Fitting a nanobody to a helix-turn-helix regulator

A patch of leucine and phenylalanine side chains, interspersed with hydroxyls, backbone groups and charges, poses a chemical problem. A binder must cover the nonpolar surface while compensating any polar group it cuts off from water. Here the patch belongs to a helix-turn-helix transcriptional regulator from Prevotellaceae, possibly one domain of the protein, and the binder is a 116-residue nanobody.

Target: MSDEDWKELADTVEKTIPNFIPRLKNKLNDKDYQICLLIRLGFTTSLIARLLGLSDAAISKSRKTMLKKLCGKIGKPKDFDKYVLQIQ

Starting nanobody: QVQLVESGGGLVQPGGRLRLSCAASGFTSKILQMQWYRQSPGTERELVAAIASISTYTDYGDSVKGRFTISRDNAKTTVYLEMNSLKPEDTATYYCSAKVAITQYWGRGTQVTVSS

Structure prediction before any mutation:
Amino acid sequence: MSDEDWKELADTVEKTIPNFIPRLKNKLNDKDYQICLLIRLGFTTSLIARLLGLSDAAISKSRKTMLKKLCGKIGKPKDFDKYVLQIQ
Amino acid sequence: QVQLVESGGGLVQPGGRLRLSCAASGFTSKILQMQWYRQSPGTERELVAAIASISTYTDYGDSVKGRFTISRDNAKTTVYLEMNSLKPEDTATYYCSAKVAITQYWGRGTQVTVSS
């Protein structure tokens, strides 16, 4: 995806969901924040991996790591997806 | 007014083939991806196939990989699901879906029945 595509997606989510910035953007590196944007936009794990040029395993590991870092929980990658989808 | 209209469902024998179509109209904002879901009575909707509009990348549910193909008409906002080697367990109502930003739109569905 181009830098302009990423800017458009981020602008849309951040304007629609103001808590995305303080809960995620301010706490994550750019790659992990991009994963969160795509989760919030409803992309499947496999599409996220292909769009970012990463493996499915790398995406799953990042989601588990973010769950522990941001929510203080050890769990499955989809538990992190649930957290991201609830942010308003 | 936004509309997704599925067509191409029907009754087919095991091992048969069907092609579903989904025509999108009335969208004024960019569609980010289009998807096919299916649902049998008493079950949750499950993802069958997805195509990202900002790329050519596709994804499939495990039970349909290698048998189903999602594609898009470049000249029109139409998405297809080519279903081959159909099995009785593929029997379901098939729904088209479009994602515009965080909003998901749904069609009314088309019935696919695979039976002898």

Every structure and verdict here comes from computation, with no affinity measured. Numbering runs sequentially along each chain and follows no antibody scheme. All mutations are in the nanobody's binding loops, CDR1 to CDR3. Each variant is compared with the parent sequence, the best design so far, which changes only where stated.

What does p.Ala50Lys/p.Ile102Pro do? Ala50 in CDR2 grazes target Leu47, and Ile102 in CDR3 rests on target Thr16 and Ile17.

Prediction: The pair is strongly deleterious, and no reliable complex emerges. Lysine may crowd a nonpolar spot with charge, or proline may distort CDR3, but their effects cannot be separated.

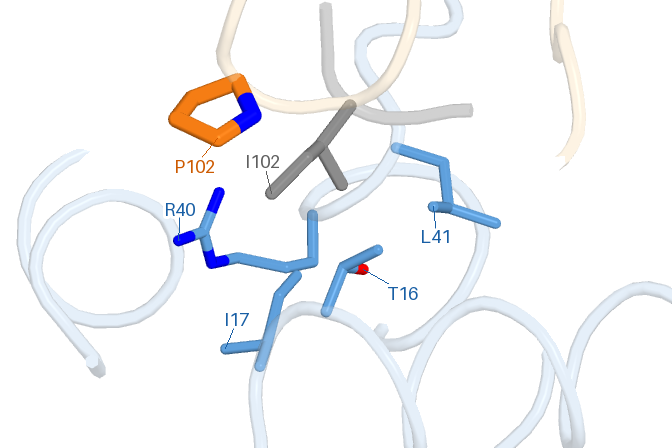
The p.Ile102Pro site near target Thr16, Ile17, Arg40 and Leu41, with the old side chain gray, the new one orange and target residues blue. The close-ups each come from a single predicted structure, whose polar contacts are dashed; only those that persist from model to model count as bonds in the text.

In CDR2, Tyr57 lies against target Arg50 and Leu51. What follows when p.Tyr57Phe removes its hydroxyl?

Prediction: The change is neutral. The nanobody adopts a different pose, with Phe57 on target Met1, Leu9 and Phe43. The ring seems to find an alternative nonpolar resting place of no greater value.

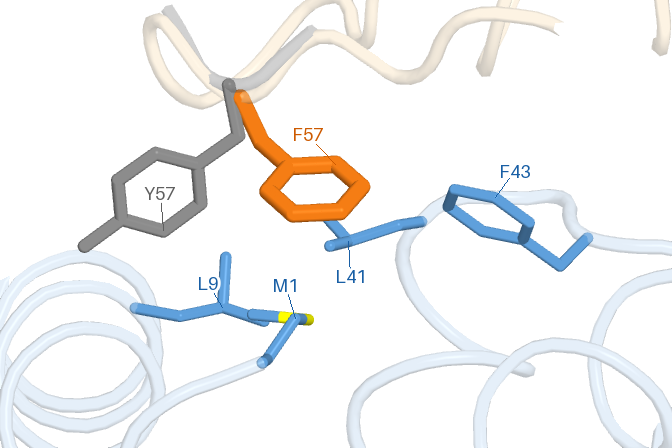
The p.Tyr57Phe site near target Met1, Leu9 and Phe43, with the old binder overlaid on the new pose.

How does p.Leu32Tyr/p.Lys99Ser fare? Leu32 in CDR1 meets target Leu9 and Leu41, while Lys99 in CDR3 brushes target Leu41 and Gly42.

Prediction: Together they are harmless but bring no gain. Tyr32 contacts target Leu9 and Phe43, and Ser99 just reaches target Leu41. One set of nonpolar contacts may simply replace another.

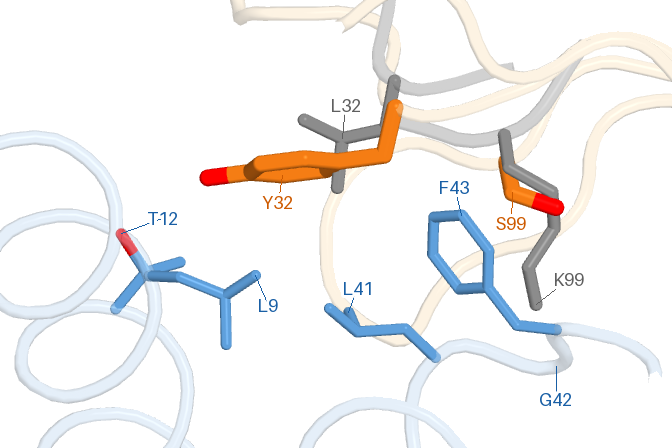
The p.Leu32Tyr/p.Lys99Ser sites with target Leu9, Leu41, Gly42 and Phe43.

Ile102 sits on target Thr16 and Ile17. What is the effect of p.Ile102Met, which unbranches the side chain?

Prediction: Binding is expected to diminish, and the model cannot place the nanobody with confidence. Methionine is also nonpolar, so isoleucine's compact, less flexible shape may be what suits this spot.

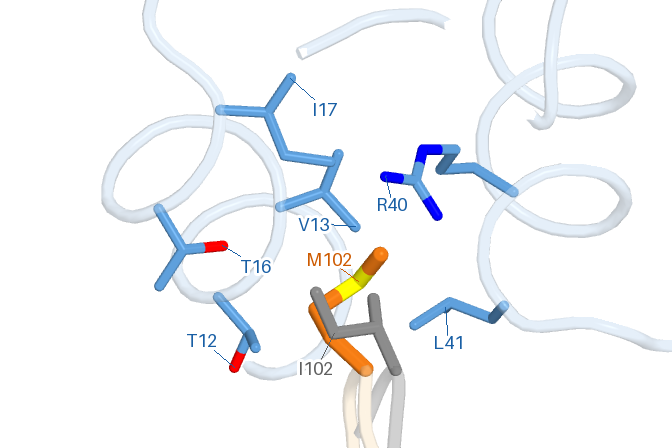
The p.Ile102Met site with target Thr16, Ile17, Arg40 and Leu41.

What about p.Gln33Phe in CDR1? Gln33 hydrogen-bonds to the backbone of target Gly42 and leans on target Phe43.

Prediction: The mutation destabilizes the modelled complex, leaving its arrangement uncertain. A phenyl ring cannot replace the amide's hydrogen bond, and its bulk may add to the cost.

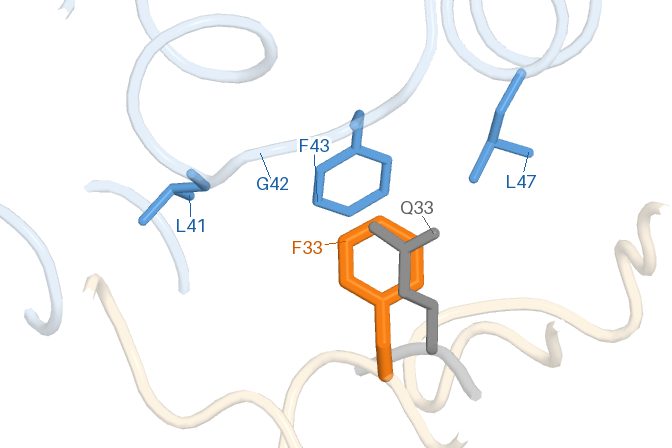
The p.Gln33Phe site with target Leu41, Gly42, Phe43 and Leu47.

Leu32 contacts target Leu9 and Leu41. How does the interface respond to p.Leu32Arg?

Prediction: By the model, this variant is less likely to bind, and it has no dependable pose. A long, positively charged side chain probably sits poorly against these leucines.

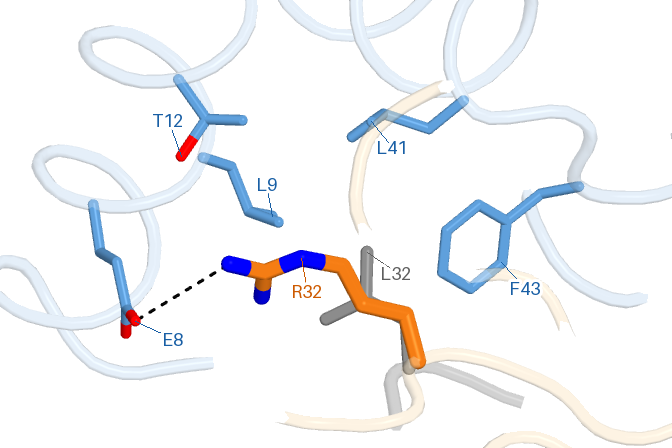
The p.Leu32Arg site with target Glu8, Leu9, Leu41 and Phe43.

What happens with p.Asp59Asn, which keeps the size but removes the charge? Asp59 in CDR2 hydrogen-bonds to target Thr44 and touches target Ser46 and Leu47.

Prediction: It is very harmful, and no convincing complex forms. Because the shapes are so similar, the carboxylate itself appears to matter, perhaps as a stronger hydrogen-bond acceptor near the positive charge of target Arg50.

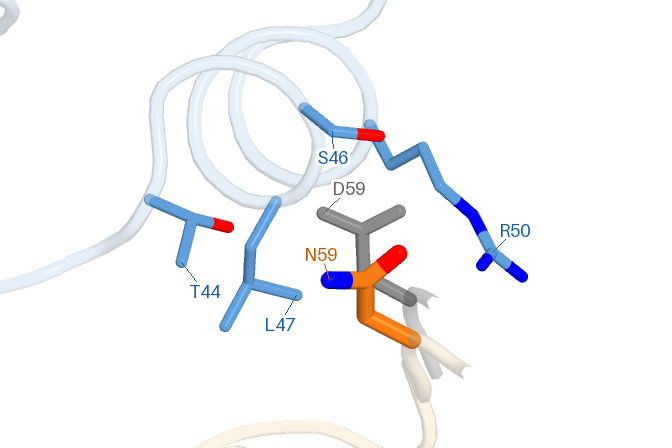
The p.Asp59Asn site with target Thr44, Ser46, Leu47 and Arg50.

And p.Asp59Trp, which puts a large ring where aspartate meets target Thr44, Ser46 and Leu47?

Prediction: The mutation is deleterious, with the docking left unresolved. Tryptophan offers more surface to bury, but presumably cannot reproduce the carboxylate's bond to target Thr44.

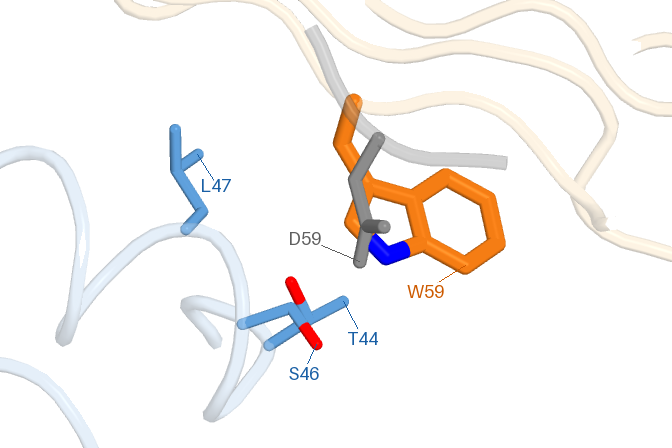
The p.Asp59Trp site with target Thr44, Ser46 and Leu47.

Lys99 makes only glancing contact with target Leu41 and Gly42. What comes of p.Lys99Arg?

Prediction: It is expected to boost binding, and the variant becomes the parent sequence. Arg99 settles against target Gly42. With the charge unchanged, the gain plausibly comes from the flat guanidinium group covering a residue that has no side chain.

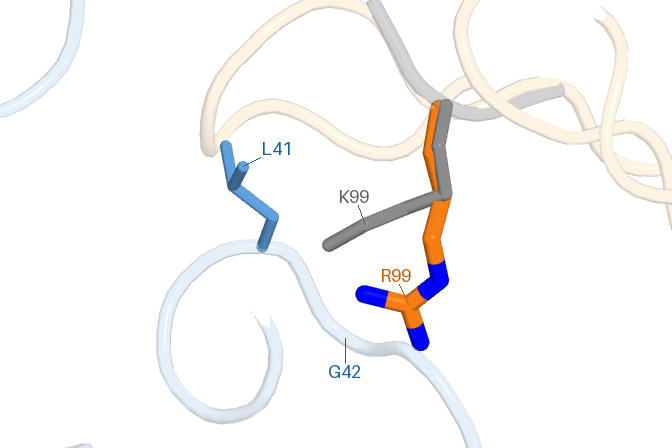
The p.Lys99Arg site with target Leu41 and Gly42.

How does p.Leu32Glu/p.Tyr57Phe compare? Leu32 lies on target Leu9 and Leu41, and Tyr57 on target Arg50 and Leu51.

Prediction: The combination is neutral. Glu32 now touches target Leu85, and Phe57 meets target Met1, Leu9, Phe43 and Leu51. These new partners suggest a shifted pose, so the result does not show that glutamate suits the original leucine patch.

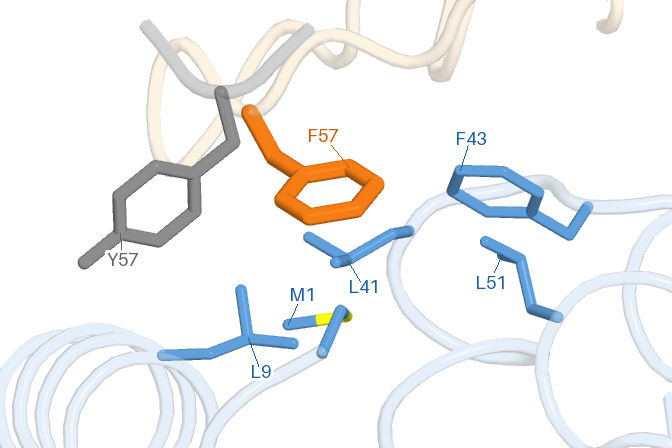
The p.Tyr57Phe site near target Met1, Leu9, Phe43 and Leu51, with the old binder overlaid on the new pose.

Ala52 in CDR2 skims target Phe43, and Ala101 in CDR3 skims target Thr12 and Leu41. What does p.Ala52Val/p.Ala101Gly do?

Prediction: The pair is beneficial, and both mutations enter the parent sequence. Val52 fits against target Phe43 and Leu47, while Gly101 keeps the same faint contacts. Valine may fill a nonpolar gap and glycine may relax the loop, but neither is tested alone.

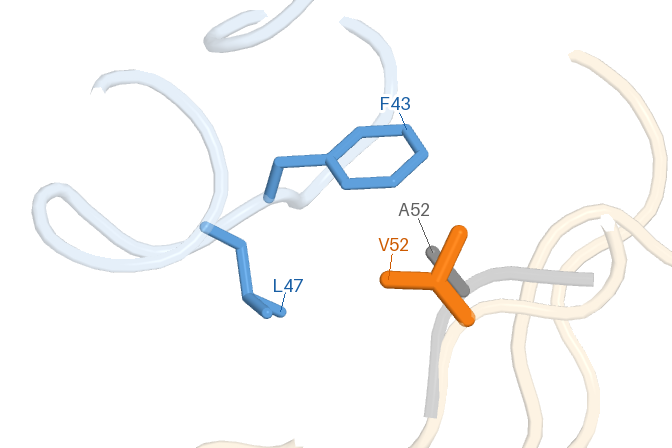
The p.Ala52Val site with target Phe43 and Leu47.

What is the result of p.Gln33Leu? Gln33 bonds to the backbone of target Gly42 and rests on target Phe43.

Prediction: Binding is expected to diminish. Leu33 keeps the contact with target Phe43 but loses the hydrogen bond. As leucine is close to glutamine in size, this points to the missing amide, which phenylalanine also lacks.

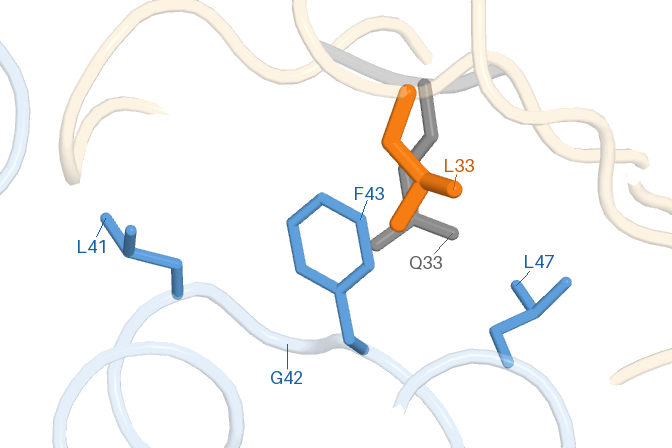
The p.Gln33Leu site with target Leu41, Gly42, Phe43 and Leu47.

Thr58 in CDR2 forms a hydrogen bond to target Arg50 through its backbone. What does p.Thr58Ile change?

Prediction: The mutation is harmful, although Ile58 keeps that bond. The contacts do not explain the loss.

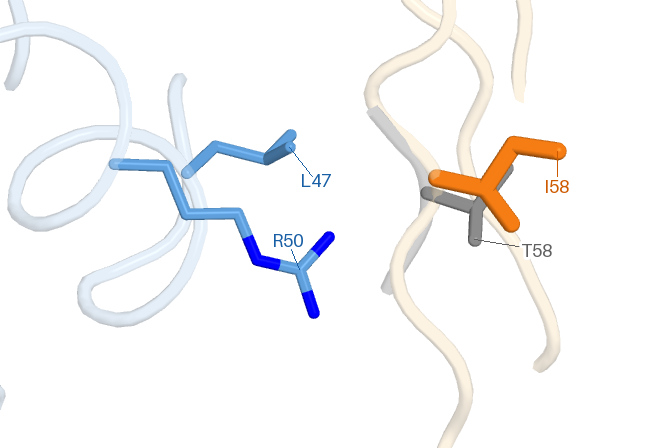
The p.Thr58Ile site with target Leu47 and Arg50.

What of p.Thr58Arg/p.Asp59His? Thr58 has its backbone bond to target Arg50, while Asp59 bonds to target Thr44 and touches target Leu47.

Prediction: The modelled complex is greatly destabilized. Arg58 has no lasting contact, and His59 touches target Ser46 and Leu47 without bonding to target Thr44. Elsewhere, Gln33 loses its bond to target Gly42, and Val52 leaves target Leu47. Leu32, Ile54 and Tyr57 gain contacts with target Phe43, Asp5 and Leu47, respectively, which apparently cannot make up for the lost hydrogen bonds. Either mutation, or both, could be responsible.

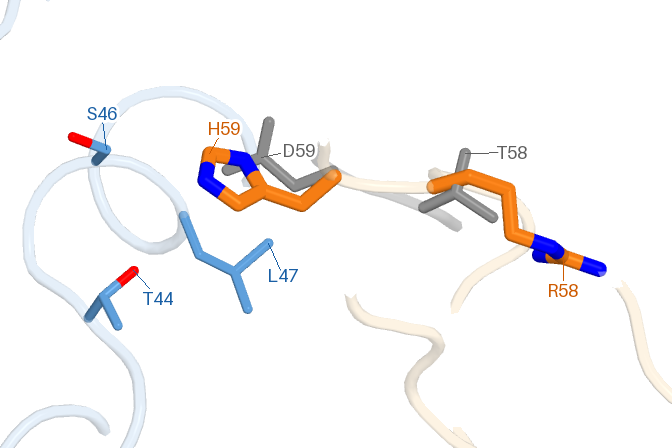
The p.Thr58Arg/p.Asp59His sites near target Thr44, Ser46 and Leu47, with the old binder overlaid on the new pose.

Ile54 in CDR2 contacts target Met1. How does p.Ile54Phe fare?

Prediction: It is helpful, and Phe54 joins the parent sequence. The ring still touches target Met1 and also reaches target Phe43 and Leu51. It likely buries nonpolar surface that isoleucine is too short to cover.

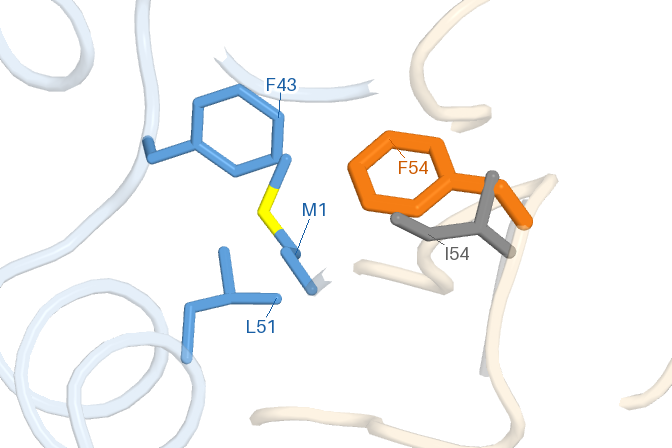
The p.Ile54Phe site with target Met1, Phe43 and Leu51.

With Phe54 present, what does p.Gln33Leu do? Gln33 still bonds to the backbone of target Gly42 and touches target Phe43.

Prediction: Once again the variant is less likely to bind, by the model. Leu33 retains only the contact with target Phe43, suggesting that added packing nearby does not make the hydrogen bond dispensable.

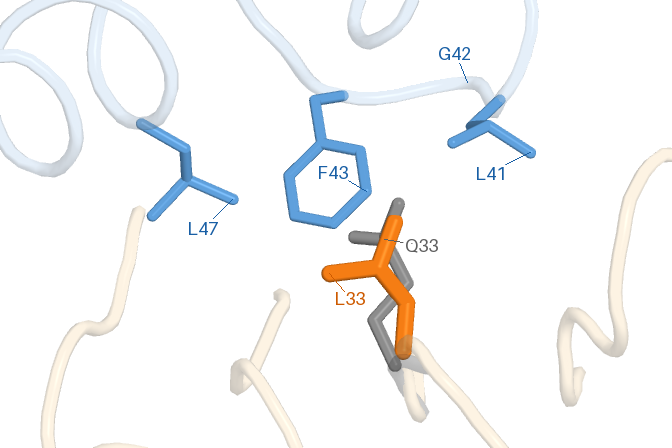
The p.Gln33Leu site with target Leu41, Gly42, Phe43 and Leu47.

Ser55 in CDR2 has no consistent contact with the target. What follows from p.Ser55Thr?

Prediction: The change is harmless, with no benefit. Thr55 grazes target Leu51, probably too lightly for the extra methyl group to matter.

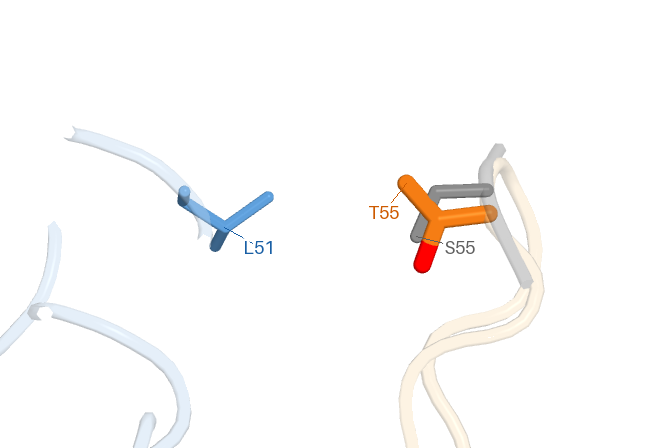
The p.Ser55Thr site with target Leu51.

What does p.Phe54Ile/p.Tyr57Phe do? Phe54 spans target Met1, Phe43 and Leu51, and Tyr57 lies on target Arg50 and Leu51.

Prediction: The pair is deleterious. Ile54 reaches only target Met1, whereas Phe57 keeps tyrosine's partners. Given the earlier single mutations at both positions, the lost ring at 54 is the likelier cause, though position 57 may contribute.

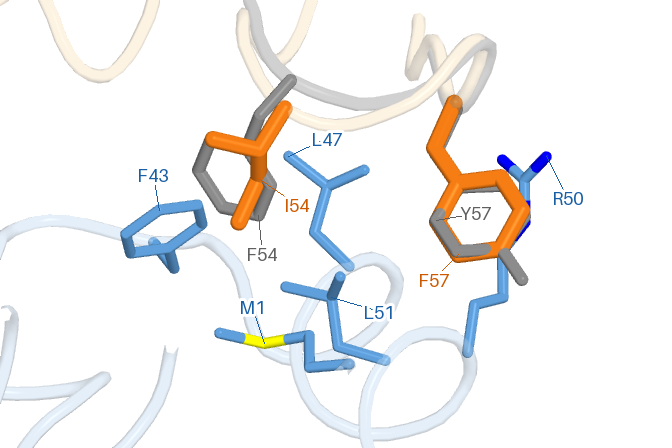
The p.Phe54Ile/p.Tyr57Phe sites near target Met1, Phe43, Arg50 and Leu51, with the old binder overlaid on the new pose.

Asp59 bonds to target Thr44 beside target Leu47. What is the effect of p.Asp59Ile?

Prediction: Binding is expected to diminish sharply, and the model finds no trustworthy pose. Isoleucine might suit the neighbouring leucine, but its side chain cannot hydrogen-bond. Like the other replacements here, it suggests a need for the carboxylate.

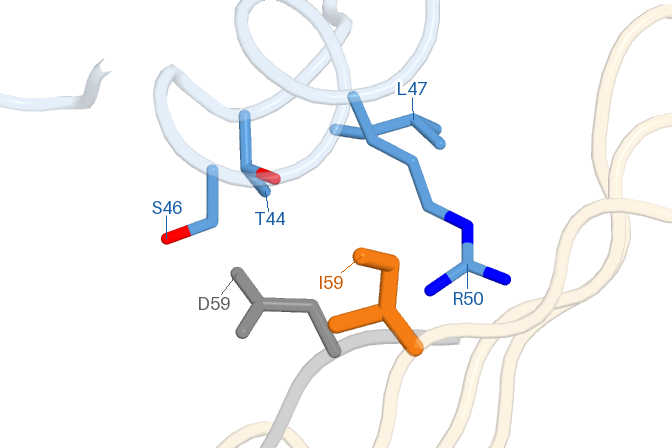
The p.Asp59Ile site with target Thr44, Ser46, Leu47 and Arg50.

The best design overall carries p.Ala52Val/p.Ile54Phe/p.Lys99Arg/p.Ala101Gly. It is predicted to be far more likely to bind than the starting nanobody, although confidence in its interface is only moderate.

Final nanobody: QVQLVESGGGLVQPGGRLRLSCAASGFTSKILQMQWYRQSPGTERELVAAIVSFSTYTDYGDSVKGRFTISRDNAKTTVYLEMNSLKPEDTATYYCSARVGITQYWGRGTQVTVSS

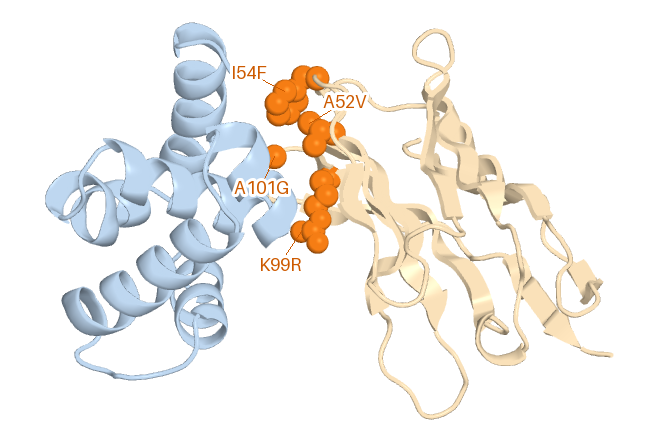
The final complex, with the target pale blue, the binder pale orange and side chains that differ from the start as orange spheres.

The predictions favor a binder that covers the target's nonpolar patch while keeping specific hydrogen bonds. For the packing, they favor an aromatic ring at nanobody position 54, across target Met1, Phe43 and Leu51, and branched isoleucine at 102, against target Thr16, Ile17 and Arg40. Arginine at 99 covers target Gly42. Valine at 52, on target Phe43 and Leu47, is supported only together with glycine at 101.

For the polar contacts, they favor a carboxylate at 59 for target Thr44, glutamine's amide at 33 for the backbone of target Gly42, and threonine at 58, whose backbone bonds to target Arg50. The final model also has a salt bridge from nanobody Lys30 to target Glu8, which no variant probes. Positions 32, 55 and 57 allow some variation, though changes at 32 and 57 can bring different contacts.

The predictions argue against arginine at 32, methionine at 102 and exchanging the polar residues at 33, 58 or 59 for nonpolar ones. At 59, even removing the charge while keeping the shape is costly.